Our target was a bacterial PIN domain-containing protein: MRVVFDTNIYVSAFGIPGGRAEEAYLGALRGRFELFTSVPILTETATVLQSKFDWAEEKTRELVQAISRVAIVVRTTSRLRVVEDEPDNRILECAVHAHADFIVTGDRHLLILGNYKGVQLIRLTDFLELLAGTE

The starting minibinder had 69 residues: QKRKLSREERERIFEDARELFREFYRQGKDLEEAKEVLLRRYKDILEKVDAPSKNFIPSIAEYFIIRSQ

Computed backbone of the complex, before any changes:
Amino acid sequence: MRVVFDTNIYVSAFGIPGGRAEEAYLGALRGRFELFTSVPILTETATVLQSKFDWAEEKTRELVQAISRVAIVVRTTSRLRVVEDEPDNRILECAVHAHADFIVTGDRHLLILGNYKGVQLIRLTDFLELLAGTE
Amino acid sequence: QKRKLSREERERIFEDARELFREFYRQGKDLEEAKEVLLRRYKDILEKVDAPSKNFIPSIAEYFIIRSQ
Repeated sequence: MRVVFDTNIYVSAFGIPGGRAEEAYLGALRGRFELFTSVPILTETATVLQSKFDWAEEKTRELVQAISRVAIVVRTTSRLRVVEDEPDNRILECAVHAHADFIVTGDRHLLILGNYKGVQLIRLTDFLELLAGTE
Repeated sequence: QKRKLSREERERIFEDARELFREFYRQGKDLEEAKEVLLRRYKDILEKVDAPSKNFIPSIAEYFIIRSQ
């Protein structure tokens, strides 16, 4: 099962311990599914943690290295313009290049798409229920 | 070859790591040392497993170190 996380999944996983986003990240770490990401997603994650959570640059660098050990970093070569929000377009690009089965997101604009080029957009809670059923 | 870590092995190692990092944190010890303890403790297992499985302990350690900051 090939999965891409929205930027906010990473932000919540590392910013809010004990939550559902942490559970999803630990699922990838434990090998329950294959996690894919990209430089744009990692850059956005770092930017949000620094600007909104006041993380030091060194700490965000360590996070990027940690995520890169857990996830497969794909190189995205096309610049999709599916939605107005450019970070959301970077999520869609990553998923298409990775041949992902799912994008896990809380963004209603992505969720309204439902499916994009065979990639399903699902809520974090629904993804965790899916994982629990695949044991 | 090289085998995967079993589900039971991953769960056991994860719980061992969680307890070790909790103990080092409570004692004010360097968490990088907890990482080294885990790598030594499971060295023989890690030598026998496939490449994805070799990343398991480093990934656990990095997660707990980052979360503690």

The site was mostly helical, with the target's hydrophobic Phe14, Leu26, Leu29 and Leu63 lying among the charged Glu22, Arg30 and Arg69. The binder met it with its first and third helices. All structures and binding effects here came from prediction, with nothing measured at the bench. Each design was made from the best so far, the incumbent, and every edit was to the binder.

With glutamate 11 and phenylalanine 14 both changed to tyrosine, predicted binding came out far weaker than for the starting design. Binder Glu11 had formed a salt bridge with target Arg30, while binder Phe14 lay against target Leu26 and Arg30. No reliable complex emerged, and neither edit could be singled out.

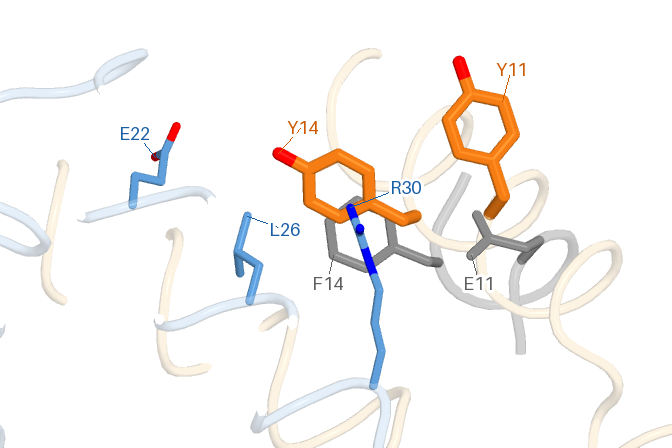
Glutamate 11 and phenylalanine 14 to tyrosine near target Glu22, Leu26 and Arg30, with old side chains gray, new ones orange and target residues blue. Throughout, dashed lines are the polar contacts of just the one model drawn; the discussion ignores those that don't recur across predictions.

The design with tyrosine 63 to glutamine and glutamine 69 to asparagine, modelled with the target, seemed a far weaker binder. Its placement was uncertain. Binder Tyr63 had nestled among target Phe14, Tyr25, Leu26 and Leu29 while hydrogen-bonding to Glu22, a double role glutamine probably could not fill. Shortening binder Gln69 also endangered a hydrogen bond to target Glu62.

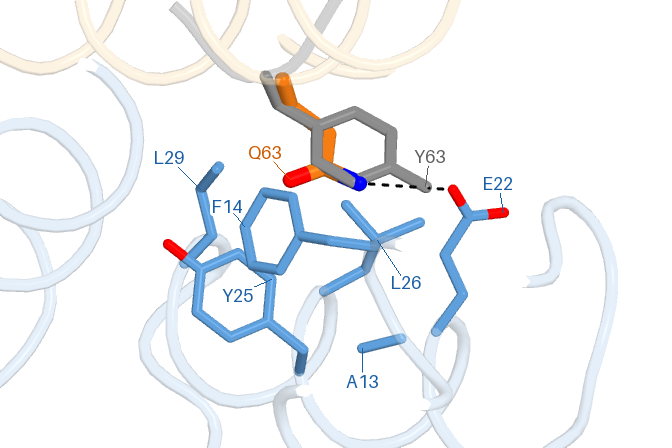
Tyrosine 63 to glutamine, among target Phe14, Glu22, Tyr25, Leu26 and Leu29.

Next came proline 58 to valine with isoleucine 66 to alanine, and the predicted consequence was a large loss. Binder Pro58 had rested on target Arg69, and binder Ile66 on target Phe14, Trp55, Glu62 and Leu63. Alanine may have left that largely hydrophobic patch uncovered, though no dependable structure showed it.

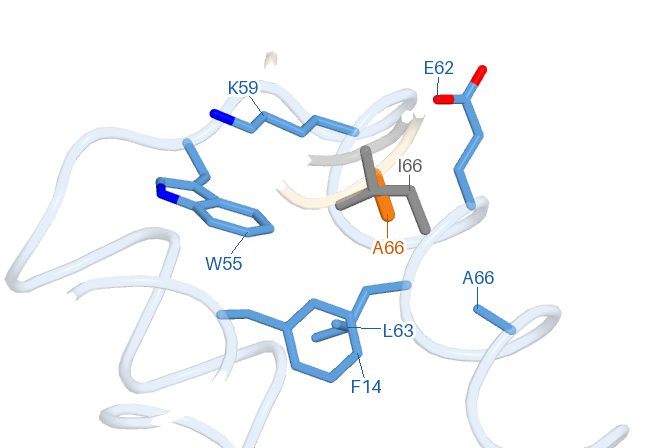
Isoleucine 66 to alanine, beside target Phe14, Trp55, Glu62 and Leu63.

With arginine 67 to phenylalanine alone, computed binding came out far weaker. The arginine had touched target Pro17 and paired with target Glu22. An uncharged ring cannot make that salt bridge, which plausibly explained why the binder found no convincing position.

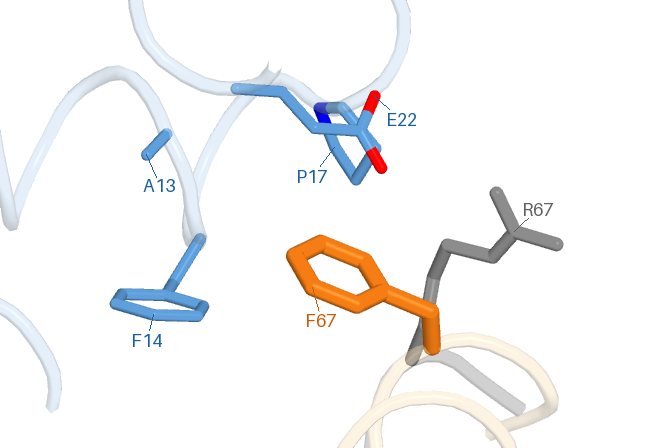
Arginine 67 to phenylalanine, near target Pro17 and Glu22.

The design with glutamate 11 to glycine and glutamate 62 to tyrosine appeared weaker when modelled. The glycine scarcely reached target Arg30, and the tyrosine merely leaned on target Arg69. The glutamates had formed salt bridges with those arginines, so lost charge pairing was a possible cost.

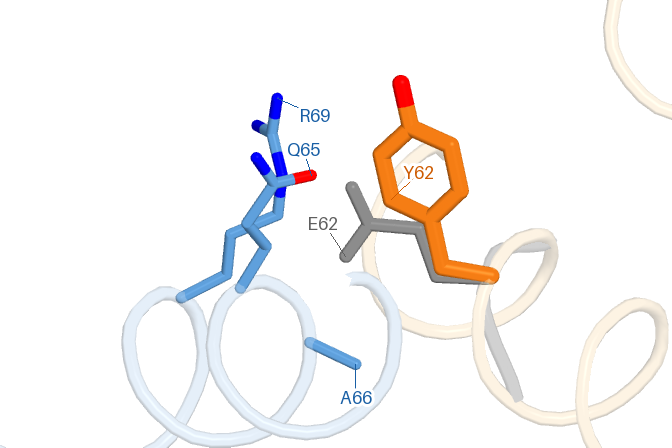
Glutamate 62 to tyrosine, beside target Gln65, Ala66 and Arg69.

Arginine 7 to lysine with phenylalanine 56 to glutamine brought a large predicted loss. The resulting geometry could not be trusted. Lysine retained the positive charge that had sat near target Arg32, while polar glutamine replaced a ring lying on target Leu29, perhaps sacrificing packing.

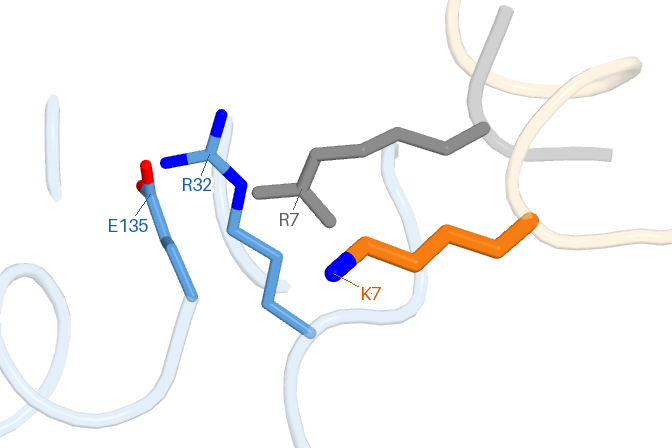
Arginine 7 to lysine, near target Arg32 and Glu135.

With tyrosine 63 and arginine 67 both changed to alanine, predicted binding came out far weaker. No clear arrangement remained. Both side chains had engaged target Glu22, and methyl groups presumably replaced neither those polar bonds nor the tyrosine's broad packing.

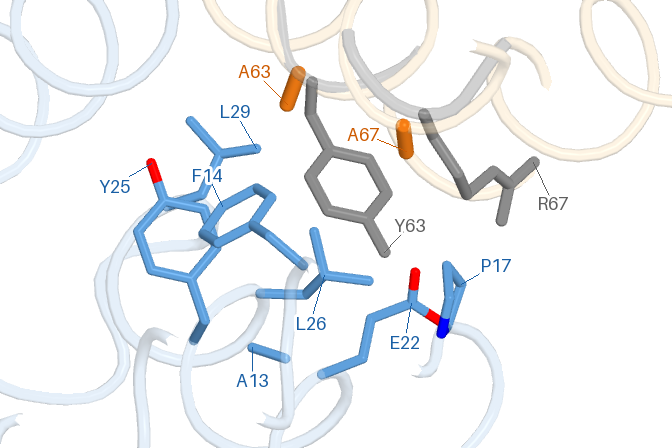
Tyrosine 63 and arginine 67 to alanine, facing target Phe14, Pro17, Glu22 and Tyr25.

The design with asparagine 55 to aspartate and isoleucine 60 to proline seemed far weaker when modelled. Binder Asn55 had lain against target Arg69, while binder Ile60 only grazed target Leu29. Proline may have distorted the third helix, but the complex was too uncertain to tell.

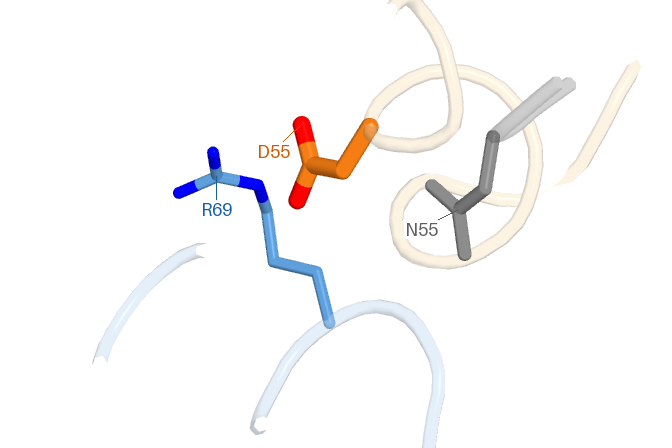
Asparagine 55 to aspartate, beside target Arg69.

Arginine 10 to aspartate with phenylalanine 14 to tyrosine made essentially no predicted difference. Binder position 10 traded a hydrogen bond to target Arg30's backbone for a salt bridge with its side chain, and the tyrosine hydrogen-bonded to target Glu22. Binder Glu11 lost its own bridge, perhaps offsetting those gains. The starting design remained the incumbent.

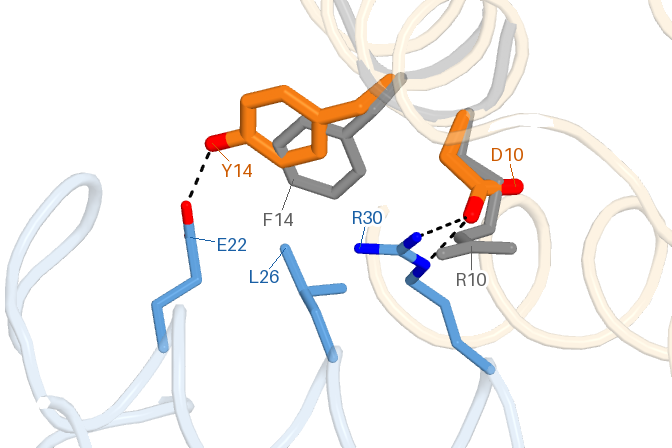
Arginine 10 to aspartate and phenylalanine 14 to tyrosine near target Glu22, Leu26 and Arg30, with the old binder laid onto the new pose.

With glutamate 62 to tryptophan and tyrosine 63 to lysine, computed binding came out far weaker. The binder could not be placed reliably, plausibly because it lacked both the acid that had paired with target Arg69 and the ring that had covered the hydrophobic patch.

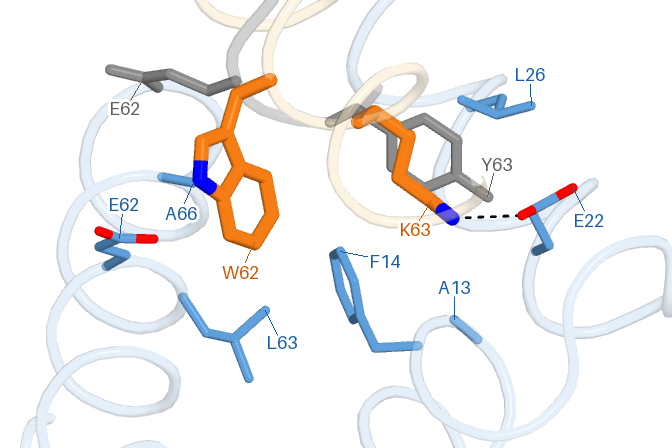
Glutamate 62 to tryptophan and tyrosine 63 to lysine, near target Phe14, Glu22, Leu26 and Ala66.

The design with asparagine 55 to glutamine and glutamate 62 to aspartate seemed far stronger when modelled. The longer amide now hydrogen-bonded to target Arg69, while the shorter acid kept its salt bridge there. Binder Tyr63 gained a hydrogen bond to target Ala13's backbone. Together the edits apparently fitted the arginine better, and both were carried forward.

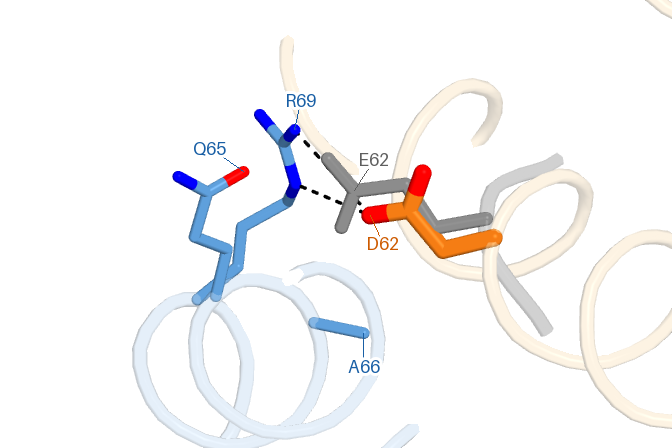
Glutamate 62 to aspartate, beside target Gln65, Ala66 and Arg69.

Glutamate 11 to glutamine with proline 58 to valine brought a large predicted loss. In the incumbent, binder Glu11 had bridged target Arg30 and Arg32, while binder Pro58 only brushed target Arg69. Without a credible new structure, the cause stayed open.

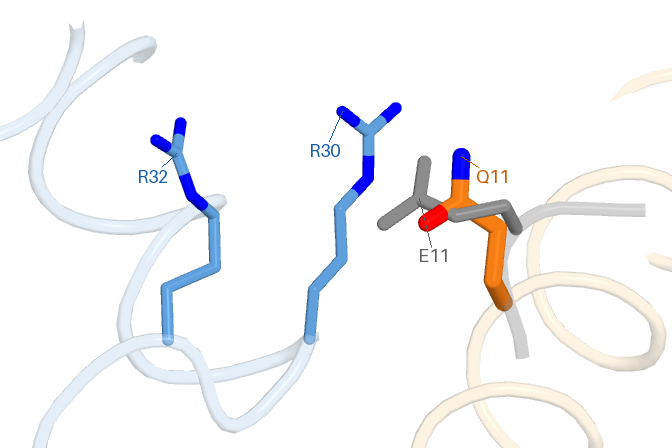
Glutamate 11 to glutamine, near target Arg30 and Arg32.

With proline 58 to isoleucine and serine 59 to glycine, predicted binding came out stronger. Isoleucine settled against target Arg69, perhaps outweighing the serine's lost contact with target Leu29. Binder Glu15 also took over from Glu11 in bridging target Arg30. This became the incumbent.

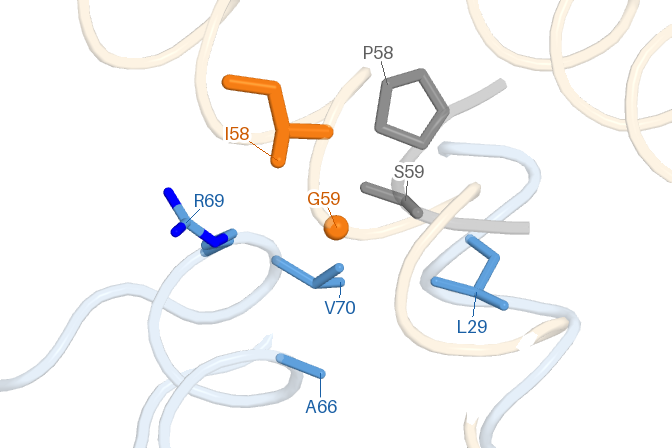
Proline 58 to isoleucine and serine 59 to glycine, near target Leu29, Ala66, Arg69 and Val70.

The design with arginine 7 to lysine and arginine 18 to glutamate appeared weaker when modelled. The arginines had sat near like charges, target Arg32 and Arg30 respectively, but their replacements made little contact. Losing binder Arg7's packing on target Arg32 may have outweighed any relief from repulsion.

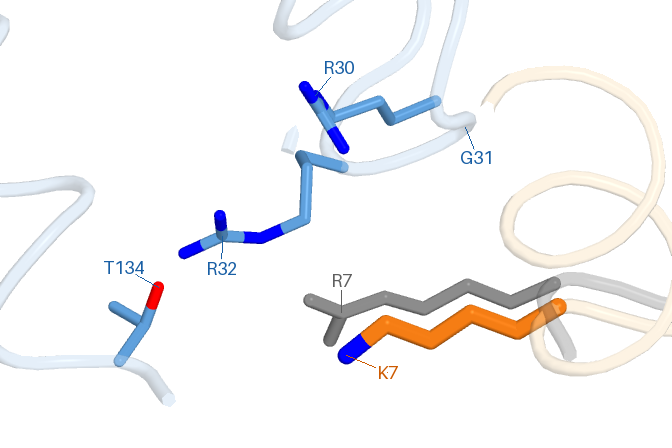
Arginine 7 to lysine, near target Arg30, Gly31 and Arg32.

Glutamate 11 to glutamine, now alone, brought a predicted gain and was kept. Both side chains only skimmed target Arg30, so the contacts did not explain it. The result cast suspicion on valine 58 in the earlier pairing, although the incumbent had since changed.

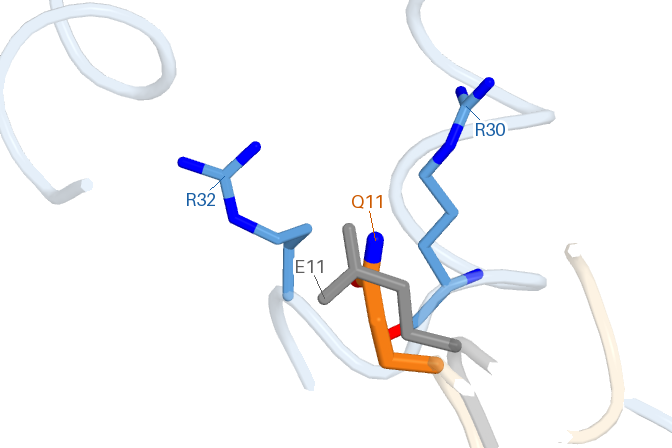
Glutamate 11 to glutamine, beside target Arg30 and Arg32.

With arginine 10 to lysine and proline 52 to glutamine, computed binding came out stronger. Lysine preserved contact with target Gly31, while glutamine added a possibly helpful hydrogen bond to the backbone of target Arg69, which proline had hardly reached. Both edits were kept.

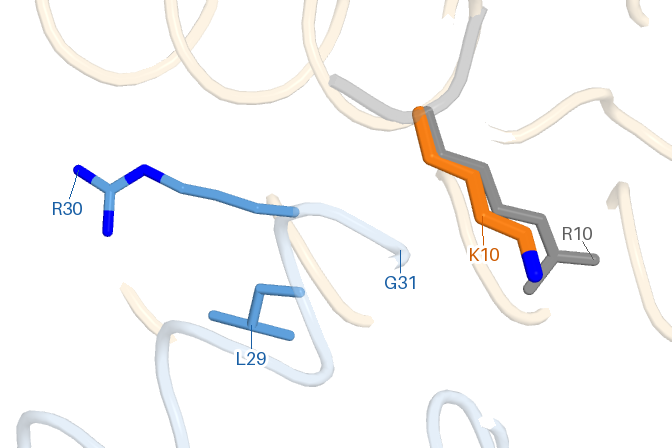
Arginine 10 to lysine, near target Leu29, Arg30 and Gly31.

The design with phenylalanine 56 to histidine and isoleucine 60 to valine seemed no different when modelled. Histidine still lay on target Leu29 and hydrogen-bonded to its backbone, but lost target Val70, while valine also met target Leu29. The exchange was apparently even, and the incumbent stayed.

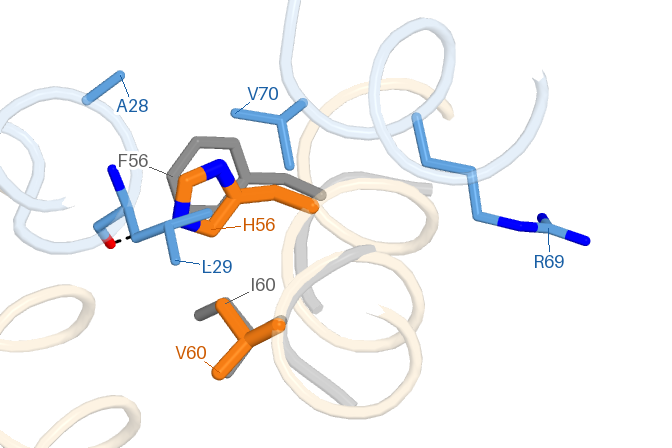
Phenylalanine 56 to histidine and isoleucine 60 to valine, near target Leu29, Arg69 and Val70.

The best design overall, predicted to bind far better than the start, was: QKRKLSREEKQRIFEDARELFREFYRQGKDLEEAKEVLLRRYKDILEKVDAQSKQFIIGIADYFIIRSQ

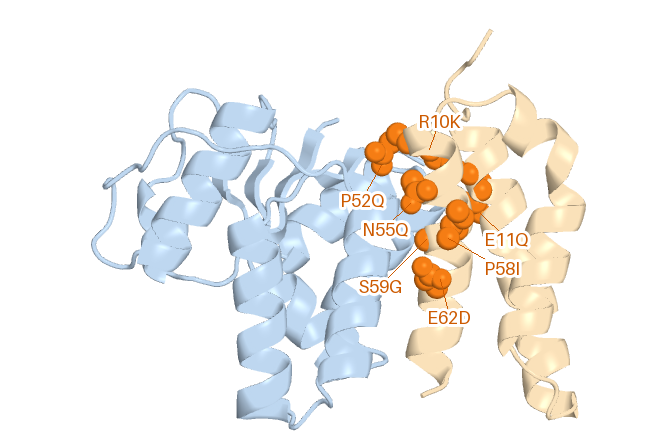
The final complex, with the target pale blue, the binder pale orange and side chains differing from the start as orange spheres.

The predictions favored an interface carried mainly by the binder's third helix: aromatic Tyr63 and hydrophobic Ile66 on the nonpolar surface, positive Arg67 opposite target Glu22, and a ring at position 56 against target Leu29. Around target Arg69, they favored hydrogen-bonding glutamines at binder positions 52 and 55, isoleucine at 58 alongside glycine at 59, and a short acid at 62, though these arrived in paired edits. On the first helix, binder Gln11, Phe14 and Glu15 met target Arg30, with binder Lys10 on target Gly31. The clearest thing to avoid was replacing binder Arg67 with an uncharged ring. Designs that removed binder Tyr63, shrank Ile66, or placed an aromatic at 62, valine at 58 or proline at 60 were also disfavored, always in company with another edit.